The starting design is a 123-residue nanobody against the putative septation protein SpoVG of Bacillus mycoides. Its CDR1 and CDR2 loops and nearby framework lie along a target helix and the acidic stretch that follows, while CDR3 reaches a neighbouring loop and strand. All structures and outcomes here are computed predictions, not measurements.

Target sequence: MEVTDVRLRRVNTEGRMRAIASITLDHEFVVHDIRVIDGNNGLFVAMPSKRTPDGEFRDIAHPINSNTRSKIQDAVLTEYHRLGELEEVEFEEAGAS

Starting nanobody: EVQLVESGGGVVQPGGSLRLSCAASGFTLSTSLSYWYRQAAGIERELIAAISWQGRRLYVDSVKGRFTISRDNSENTMYLQMNSLRAEDTGLYYCARHNVYRSGDRFDPELIWGQGTLVTVSS

The predicted pose of the binder on its target:
Amino acid sequence: MEVTDVRLRRVNTEGRMRAIASITLDHEFVVHDIRVIDGNNGLFVAMPSKRTPDGEFRDIAHPINSNTRSKIQDAVLTEYHRLGELEEVEFEEAGAS
Amino acid sequence: EVQLVESGGGVVQPGGSLRLSCAASGFTLSTSLSYWYRQAAGIERELIAAISWQGRRLYVDSVKGRFTISRDNSENTMYLQMNSLRAEDTGLYYCARHNVYRSGDRFDPELIWGQGTLVTVSS
């Protein structure tokens, strides 16, 4: 399973949320309301969730293994940084000279 | 147990070059976004470069065109090639990557950090 597209908007914040994103999986499936959160130990990617009647939160879509979680987090955070403090350099292209 | 170890720092003249290494043990480095940070005296740690799982390379403007991040998956090692070094590049250089755990909303993922390698650019 591959993340084939990321659409991300950085947000102005009073809280810990830094971005909202959608991902496309294998060109066929979209997950909305993915969030970049500035946690105590760095940025992390939160899956969309619902509040349950008991006041807890339950993810409505989530990876079930660490490999898939890493792919989603990697894709979203790469796009987050590209839209902010870093600039991407295309590999394998000749640099401007 | 997981560990990142930087090496390759040293003293170099302005205009010189250094190659930093970040060797990973206890995990596969290439499965997540990996970073180089630097810290000059009296300044907060600065993100300067990143390499994604798929090999996308990102740089802060101040190092773009002078520094190159790369990864050798067979050696489980990330590199930073630093060319055209300037006095303002002096600092402690760290590698880092995300530790990927599934947690409830109560726990944040943590970065894994190396101990740092010192780069001094002076004549």
């Amino acid at each position: 399973m591959e993340v084939t597209d990321v659409r991300l908007r950085r947000v102005n914040t009073e809280g810990r949320m830094r971005a909202i994103a959608s991902i496309t999986l294998d060109h066929e499936f979209v997950v909305h309301d993915i969030r970049v959160i500035d946690g105590n130990n760095g940025l992390f990617v939160a899956m969309p969730s619902k509040r349950t009647p008991d006041g807890e939160f339950r993810d409505i879509a989530h990876p079930i293994n660490s490999n898939t979680r890493s792919k989603i987090q990697d894709a979203v955070l790469t796009e987050y940084h590209r839209l902010g403090e870093l600039e991407e350099v295309e590999f394998e292209e000749a640099g401007a000279s | 147990e997981v560990q990142l170890v930087e090496s390759g720092g040293g003293v170099v003249q302005p205009g010189g070059s250094l190659r930093l290494s970040c060797a990973a043990s206890g995990f596969t480095l290439s499965t997540s976004l990996s970073y180089w940070y630097r810290q000059a005296a009296g300044i907060e740690r600065e993100l300067i470069a990143a390499i994604s799982w798929q090999g996308r390379r990102l740089y802060v403007d101040s190092v773009k065109g002078r520094f190159t991040i790369s990864r050798d998956n067979s050696e489980n090692t990330m590199y930073l090639q630093m060319n055209s070094l300037r006095a303002e590049d002096t600092g402690l250089y760290y590698c880092a990557r995300h530790n990927v755990y599934r947690s409830g909303d109560r726990f944040d993922p943590e970065l894994i950090w190396g101990q740092g390698t010192l780069v001094t650019v002076s004549s």

Numbering runs sequentially along each chain and follows no antibody scheme. Replacements are always in the nanobody, and each variant is compared with the working design, the best so far.

## Positions 100 and 102

In CDR3, Val100 grazes target Ser66 and Ser70, and Arg102 grazes His62 and Pro63. Does Val100→Ile with Arg102→Leu bind more tightly or more loosely?

More loosely, by prediction. No reliable pose emerges to show why.

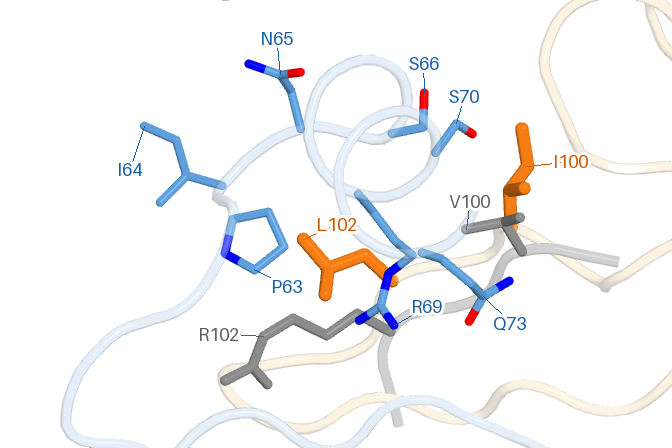
Val100→Ile and Arg102→Leu near target Pro63, Ser66 and Ser70, with old side chains gray, new ones orange and target residues blue. Only one of the repeated predictions is pictured each time, with dashes for its possible hydrogen bonds; some don't hold up in repeat predictions, and the text doesn't count them.

## Position 57

Arg57 in CDR2 shares a backbone hydrogen bond with target Val89. Any benefit from Arg57→Glu?

None; it is a large predicted liability, with no dependable pose. Glutamate has the same backbone, so repulsion from the target's acidic stretch is a plausible cause.

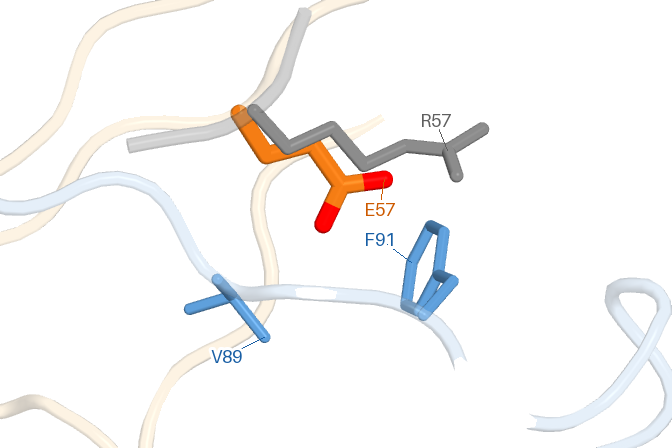
Arg57→Glu beside target Val89 and Phe91.

## Positions 53 and 56

In CDR2, Trp53 rests against target Ser70, Lys71 and Asp74, while Arg56 touches Thr78 and forms salt bridges with Glu79 and Glu88. Does Trp53→Lys with Arg56→Glu make a better binder?

No, a far poorer one in the model, with uncertain placement. Charge reversal at 56 may turn attraction into repulsion.

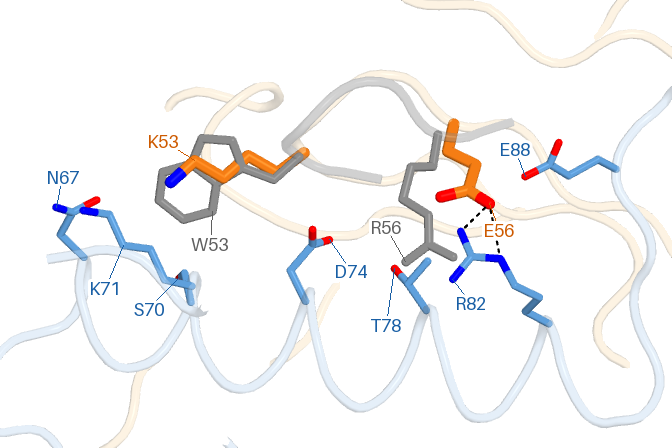
Trp53→Lys and Arg56→Glu near target Lys71, Asp74 and Glu88.

## Positions 56 and 105

Arg56→Asn removes that salt-bridging charge, and Asp105→Val alters a CDR3 residue that brushes target Phe57. Is binding tighter or looser?

It is predicted to be far looser, and the pose is unresolved. Losing the salt bridges could explain this, though neither replacement is tested alone.

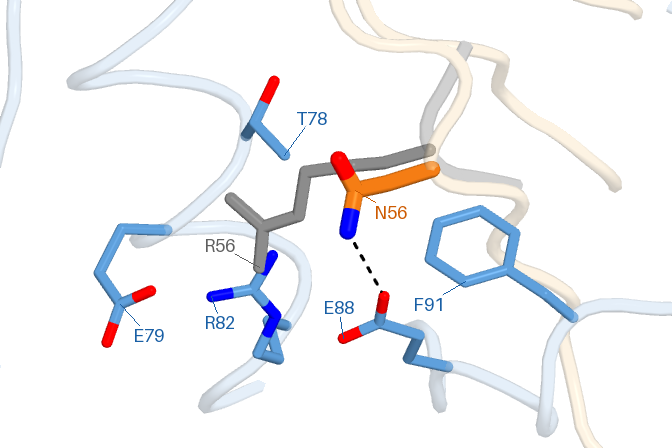
Arg56→Asn near target Glu79, Arg82 and Glu88.

## Positions 56, 57, 100 and 102

Arg56 and Arg57 hold the target's acidic stretch, while Val100 and Arg102 make glancing contacts. Any gain from Arg56→Glu, Arg57→Trp, Val100→Tyr and Arg102→Ser?

None; computed binding falls sharply, leaving no trustworthy pose. A more negative CDR2 probably suits that stretch poorly.

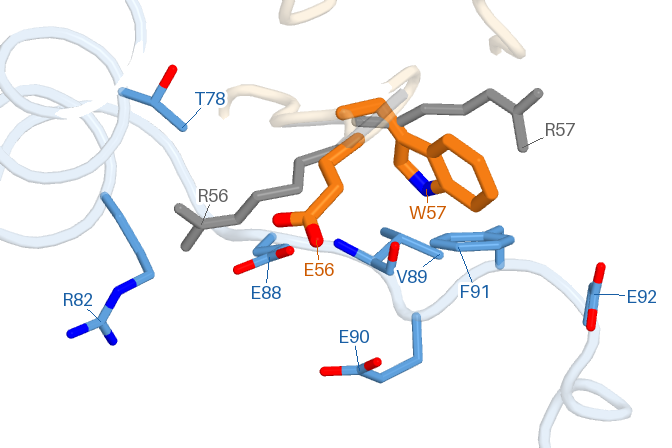
Arg56→Glu and Arg57→Trp, laid onto the earlier pose, near target Glu88 and Val89.

## Positions 32, 53, 59 and 106

Ser32 in CDR1 skims target Asp74, which Trp53 covers. Tyr59 in CDR2 meets target Glu87 and Val89, and Arg106 in CDR3 has no steady partner. Do Ser32→Leu, Trp53→Leu, Tyr59→Trp and Arg106→Glu improve the binder?

No, it is predicted to be much poorer. Without a reliable pose, the cause stays open.

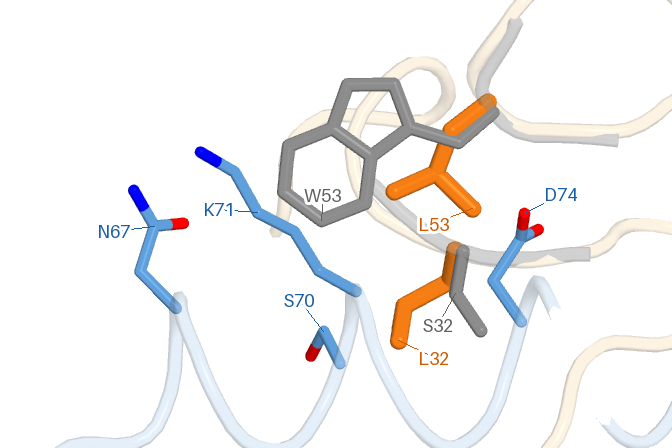
Ser32→Leu and Trp53→Leu, laid onto the earlier pose, near target Lys71 and Asp74.

## Positions 56, 59, 101 and 102

Arg56 and Tyr59 engage target Glu88 and Glu87, while Tyr101 and Arg102 brush target Arg69 and Pro63. Do Arg56→Tyr, Tyr59→Arg, Tyr101→Val and Arg102→Ser tighten or loosen binding?

They loosen it greatly in the model, which finds no convincing pose. Losing Arg56 is again a suspect.

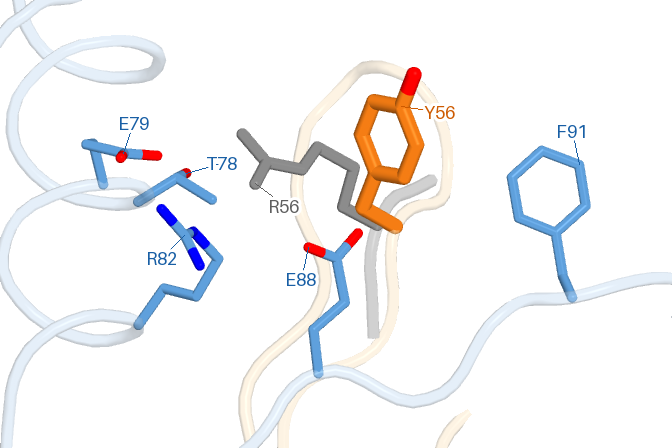
Arg56→Tyr, laid onto the earlier pose, near target Glu79 and Glu88.

## Positions 33 and 108

Leu33 in CDR1 lies against target Leu77 and bonds through its backbone to Asp74. Asp108 in CDR3 forms a salt bridge with target Arg16 and contacts Gly39, Asn40 and Phe44. Any benefit from Leu33→Glu with Asp108→Leu?

None; the pair is a major predicted liability, with no settled pose. A charge against hydrophobic target Leu77 may be costly, but the two effects are not separated.

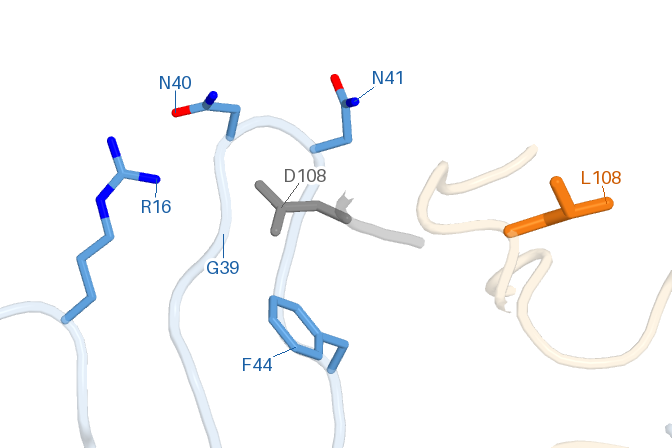
Asp108→Leu, laid onto the earlier pose, near target Arg16 and Phe44.

## Positions 54, 56, 59 and 106

Gln54 in CDR2 grazes target Glu2, Arg56 and Tyr59 hold the acidic stretch, and Arg106 is unpartnered. Do Gln54→Met, Arg56→Asn, Tyr59→Phe and Arg106→Lys make a better binder?

No, a far poorer one by prediction. Placement is uncertain, though the result fits a role for Arg56's charge.

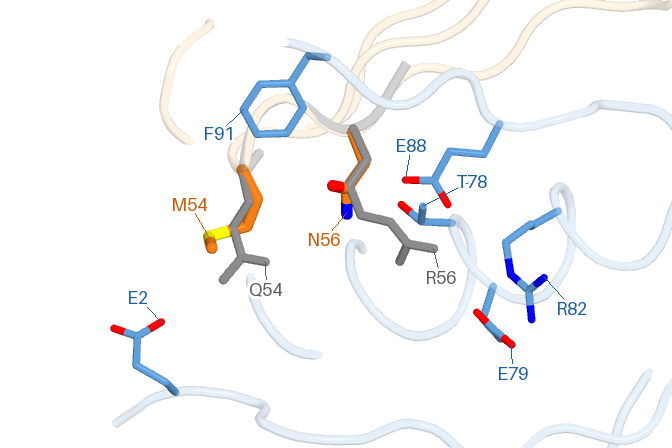
Gln54→Met and Arg56→Asn, laid onto the earlier pose, near target Glu2, Glu79 and Glu88.

## Positions 52 and 53

Ser52 in CDR2 touches target Thr78, and Trp53 covers Ser70, Lys71 and Asp74. Is Ser52→Asn with Trp53→Arg tighter or looser?

Tighter, by prediction, and it becomes the working design. Asn52 hydrogen-bonds to target Thr78, and Arg53 to target Asn67 while keeping the backbone bond to Asp74. These additions may outweigh the like charge of nearby target Lys71 and the loss of Arg56's bridge to target Glu79. Neither replacement can be credited alone.

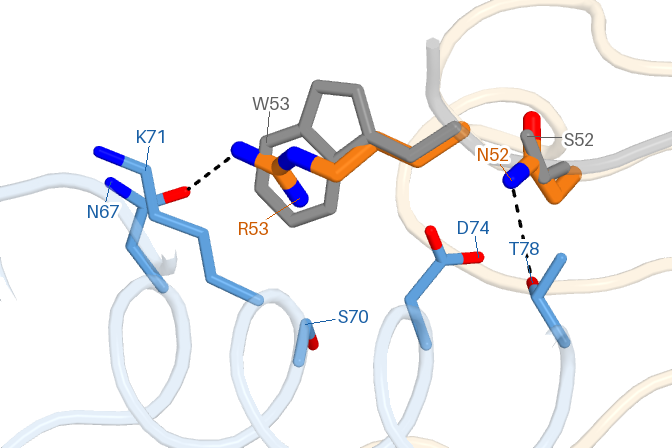
Ser52→Asn and Trp53→Arg beside target Asn67, Asp74 and Thr78.

## Positions 32 and 52

Ser32 skims target Gln73 and Asp74, and Asn52 bonds to Thr78. Any gain from Ser32→Gly with Asn52→Asp?

None; modelled binding drops steeply, without a dependable pose. Aspartate may be repelled by target Asp74, and glycine may slacken CDR1.

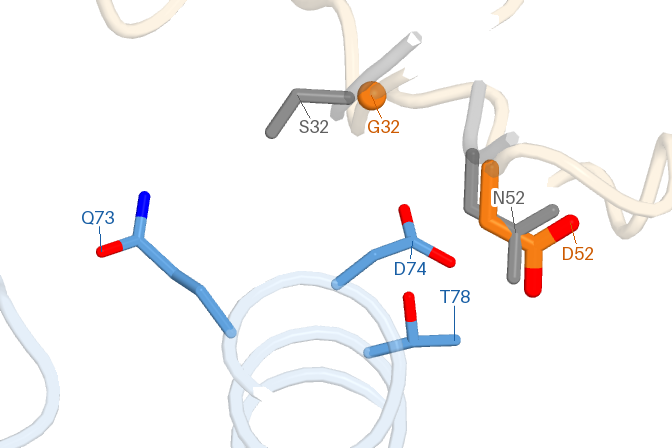
Ser32→Gly and Asn52→Asp near target Gln73, Asp74 and Thr78.

## Positions 32, 54, 98 and 102

His98 in CDR3 rests against target Gln73 and Leu77. Ser32 makes only light contact, and Gln54 and Arg102 now make none that lasts. Do Ser32→Gly, Gln54→Asp, His98→Tyr and Arg102→Pro make a better binder?

No, the two are on par in the model, so the working design stays. Tyr98 bonds to the backbone of target Leu43, but Asp54 sits near target Asp74, perhaps cancelling a gain. Gly32 is tolerated here, casting suspicion on Asp52 in the previous variant.

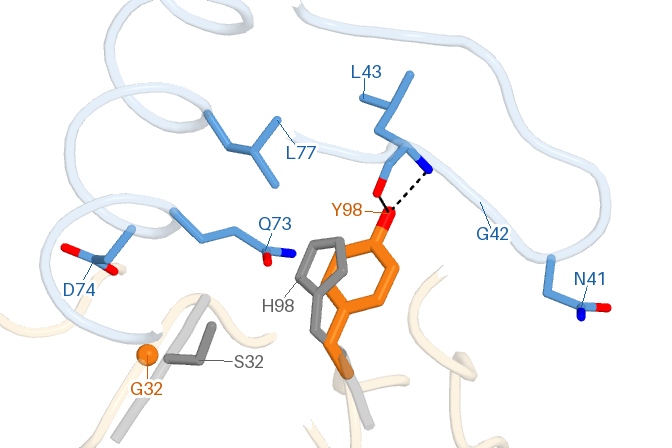
His98→Tyr and Ser32→Gly near target Leu43, Asp74 and Leu77.

## Positions 54, 98, 99 and 100

His98 touches target Gln73 and Leu77, while Gln54, Asn99 and Val100 lack steady partners. Do Gln54→Asn, His98→Tyr, Asn99→Phe and Val100→Ile tighten or loosen binding?

They tighten predicted binding, and all four are carried forward. Tyr98 bonds to the backbone of target Leu43, and Ile100 meets target Ser66, Arg69 and Ser70. The nanobody's Phe107 settles against target Ile64, Asn65 and Ser66 as its Tyr101 loses contact. CDR3 appears to fit better overall, though no single replacement is isolated.

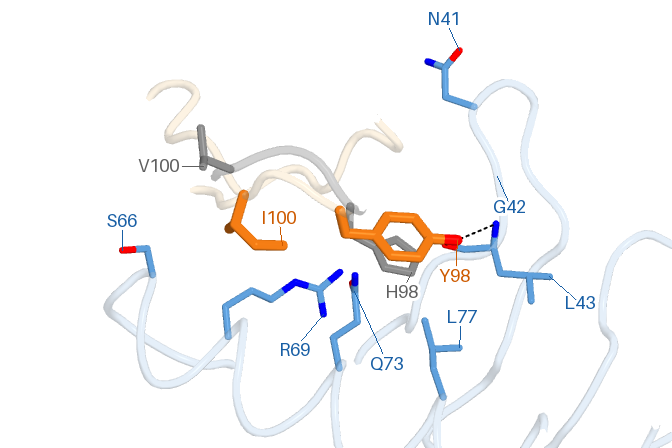
His98→Tyr and Val100→Ile beside target Leu43, Ser66 and Arg69.

## Position 53

Arg53 bonds to target Asn67 and lies along Lys71 and Asp74. Any benefit from Arg53→His?

None; it is a predicted liability. Histidine hydrogen-bonds to target Asp74 but loses Asn67 and Lys71, suggesting that arginine's reach matters.

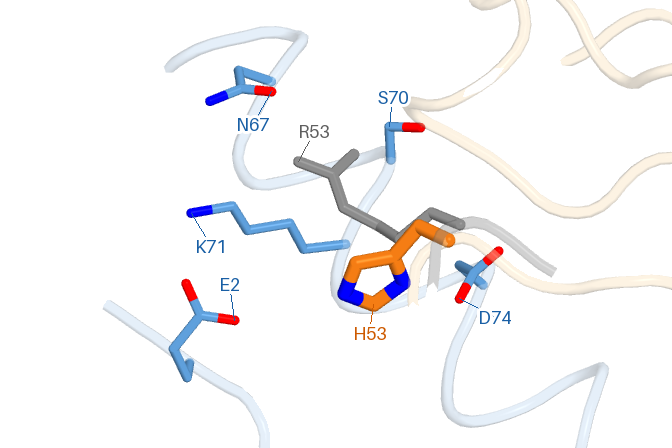
Arg53→His near target Asn67, Lys71 and Asp74.

## Position 35

Tyr35 in CDR1 presses against target His81 and hydrogen-bonds to it. Is the Tyr35→Gln version a better binder?

No, it is modelled as far poorer. Glutamine hardly reaches the histidine, so tyrosine's ring and hydroxyl likely provide an important anchor.

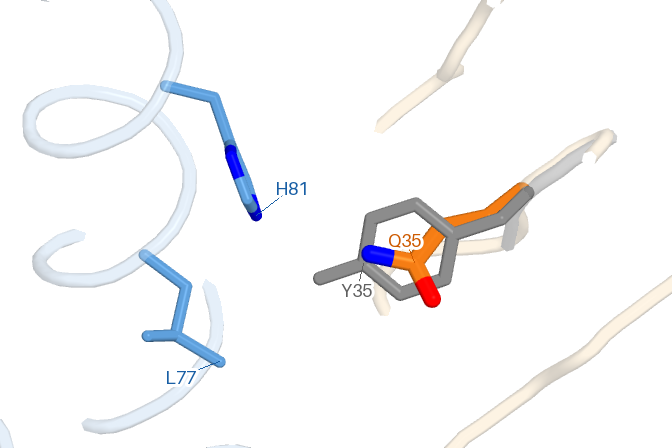
Tyr35→Gln beside target Leu77 and His81.

## Positions 50 and 111

Ala50 in CDR2 grazes target Leu86, and Leu111 in CDR3 grazes target Asn41. Is Ala50→Met with Leu111→Ser tighter or looser?

Far looser, by prediction. Met50 contacts target Thr78, His81 and Leu86, and Ser111 bonds to the backbone of target Asn41, yet Arg57 loses its backbone bond to target Val89. Methionine's bulk may displace the acidic stretch.

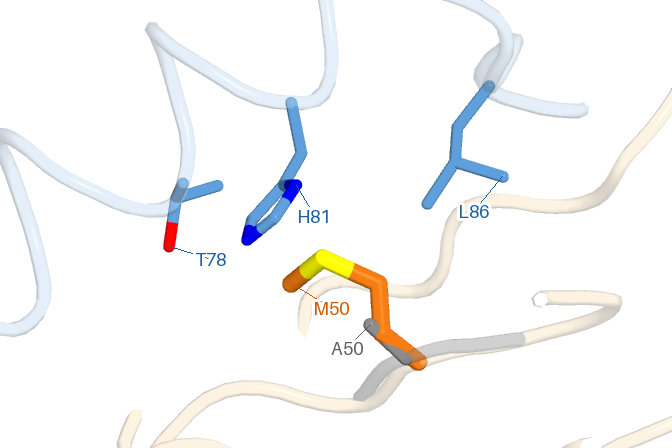
Ala50→Met among target Thr78, His81 and Leu86.

## Positions 33, 53, 56 and 106

Leu33 and Arg53 hold the helix around target Asp74, while Arg56 and Arg106 now form salt bridges with target Glu88 and Asp59, respectively. Any gain from Leu33→Gly, Arg53→Leu, Arg56→Glu and Arg106→Tyr?

None; the computed loss is large and the pose unresolved. Removing several contacting side chains together probably costs too much.

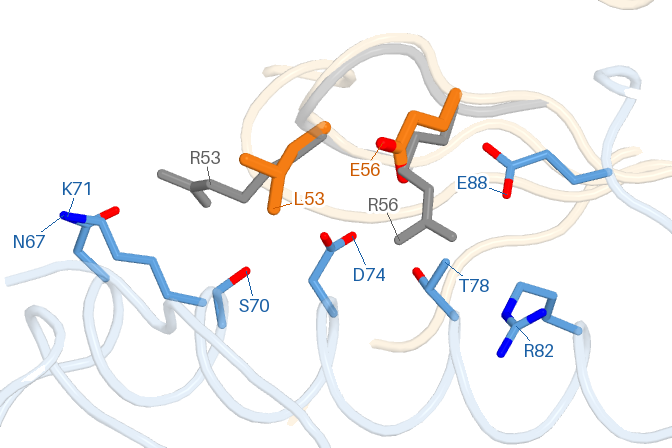
Arg53→Leu and Arg56→Glu, laid onto the earlier pose, near target Asn67, Asp74 and Glu88.

## Position 108

In the working design, Asp108 no longer has a steady target contact. Does Asp108→Leu alone make a better binder?

Yes, by prediction, and it is kept. Leu108 rests against target Phe44, a hydrophobic pairing that likely explains the gain, and Leu111 gains contact with target Gly42. The earlier loss alongside Leu33→Glu may reflect that glutamate, or the contacts Asp108 then had.

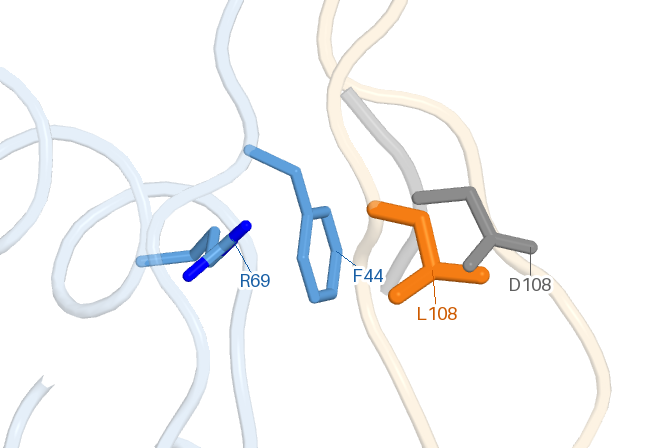
Asp108→Leu beside target Phe44 and Arg69.

## Positions 32, 35, 53 and 111

Ser32 skims the helix, Tyr35 and Arg53 bond to target His81 and Asn67, and Leu111 meets target Asn41 and Gly42. Do Ser32→Lys, Tyr35→Ile, Arg53→Gly and Leu111→Thr tighten or loosen binding?

They greatly loosen modelled binding, leaving no reliable pose. This fits the losses seen when Tyr35 and Arg53 are replaced singly.

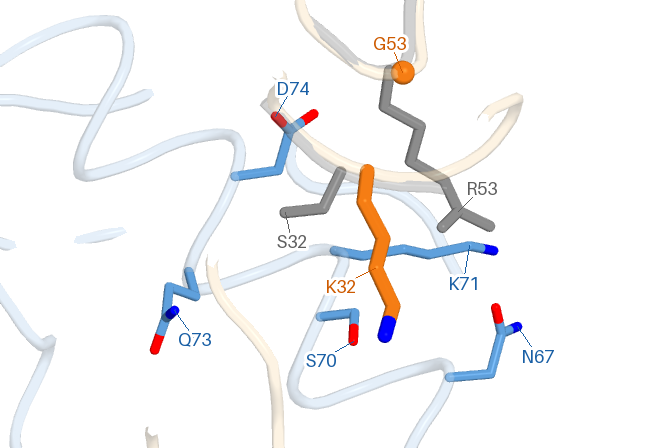
Ser32→Lys and Arg53→Gly near target Asn67, Gln73 and Asp74.

## What SpoVG wants from a binder

The best design overall carries Ser52→Asn, Trp53→Arg, Gln54→Asn, His98→Tyr, Asn99→Phe, Val100→Ile and Asp108→Leu. It is predicted to bind far better than the start, with moderate confidence in its interface.

Final nanobody: EVQLVESGGGVVQPGGSLRLSCAASGFTLSTSLSYWYRQAAGIERELIAAINRNGRRLYVDSVKGRFTISRDNSENTMYLQMNSLRAEDTGLYYCARYFIYRSGDRFLPELIWGQGTLVTVSS

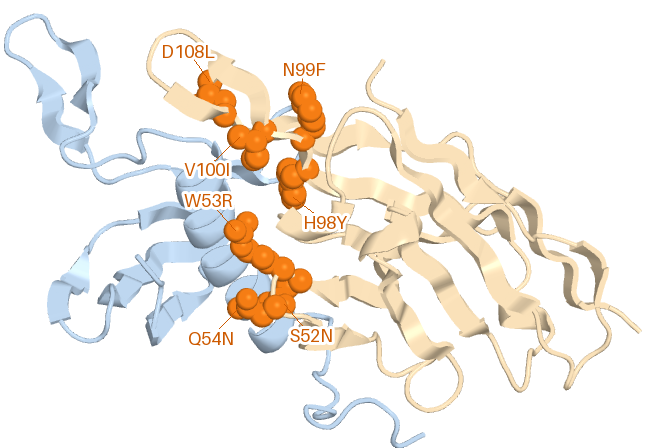
The final complex, with the target pale blue, the nanobody pale orange and side chains that differ from the start as orange spheres.

Along the helix, the predictions favor hydrophobic Leu33 against target Leu77, aromatic Tyr35 on target His81, neutral Asn52 at target Thr78 and long Arg53 reaching target Asn67. Single replacements support Tyr35 and Arg53 most directly.

Beside the acidic stretch, they favor positive charge at nanobody positions 56 and 57. The modelled interface also keeps Lys64 paired with target Glu87, Leu58 against target Leu86, and backbone bonds from Arg57 and Tyr59.

In CDR3, they favor leucine at 108 against target Phe44 and, as a group, Tyr98 reaching target Leu43 with hydrophobic Ile100 and Phe107 around target Ser66.

The predictions argue against shortening nanobody residues 35 or 53 and against an acid at 57. Less certainly, since those replacements come in combinations, they also disfavor acids at 33, 52 and 56 and extra bulk at 50.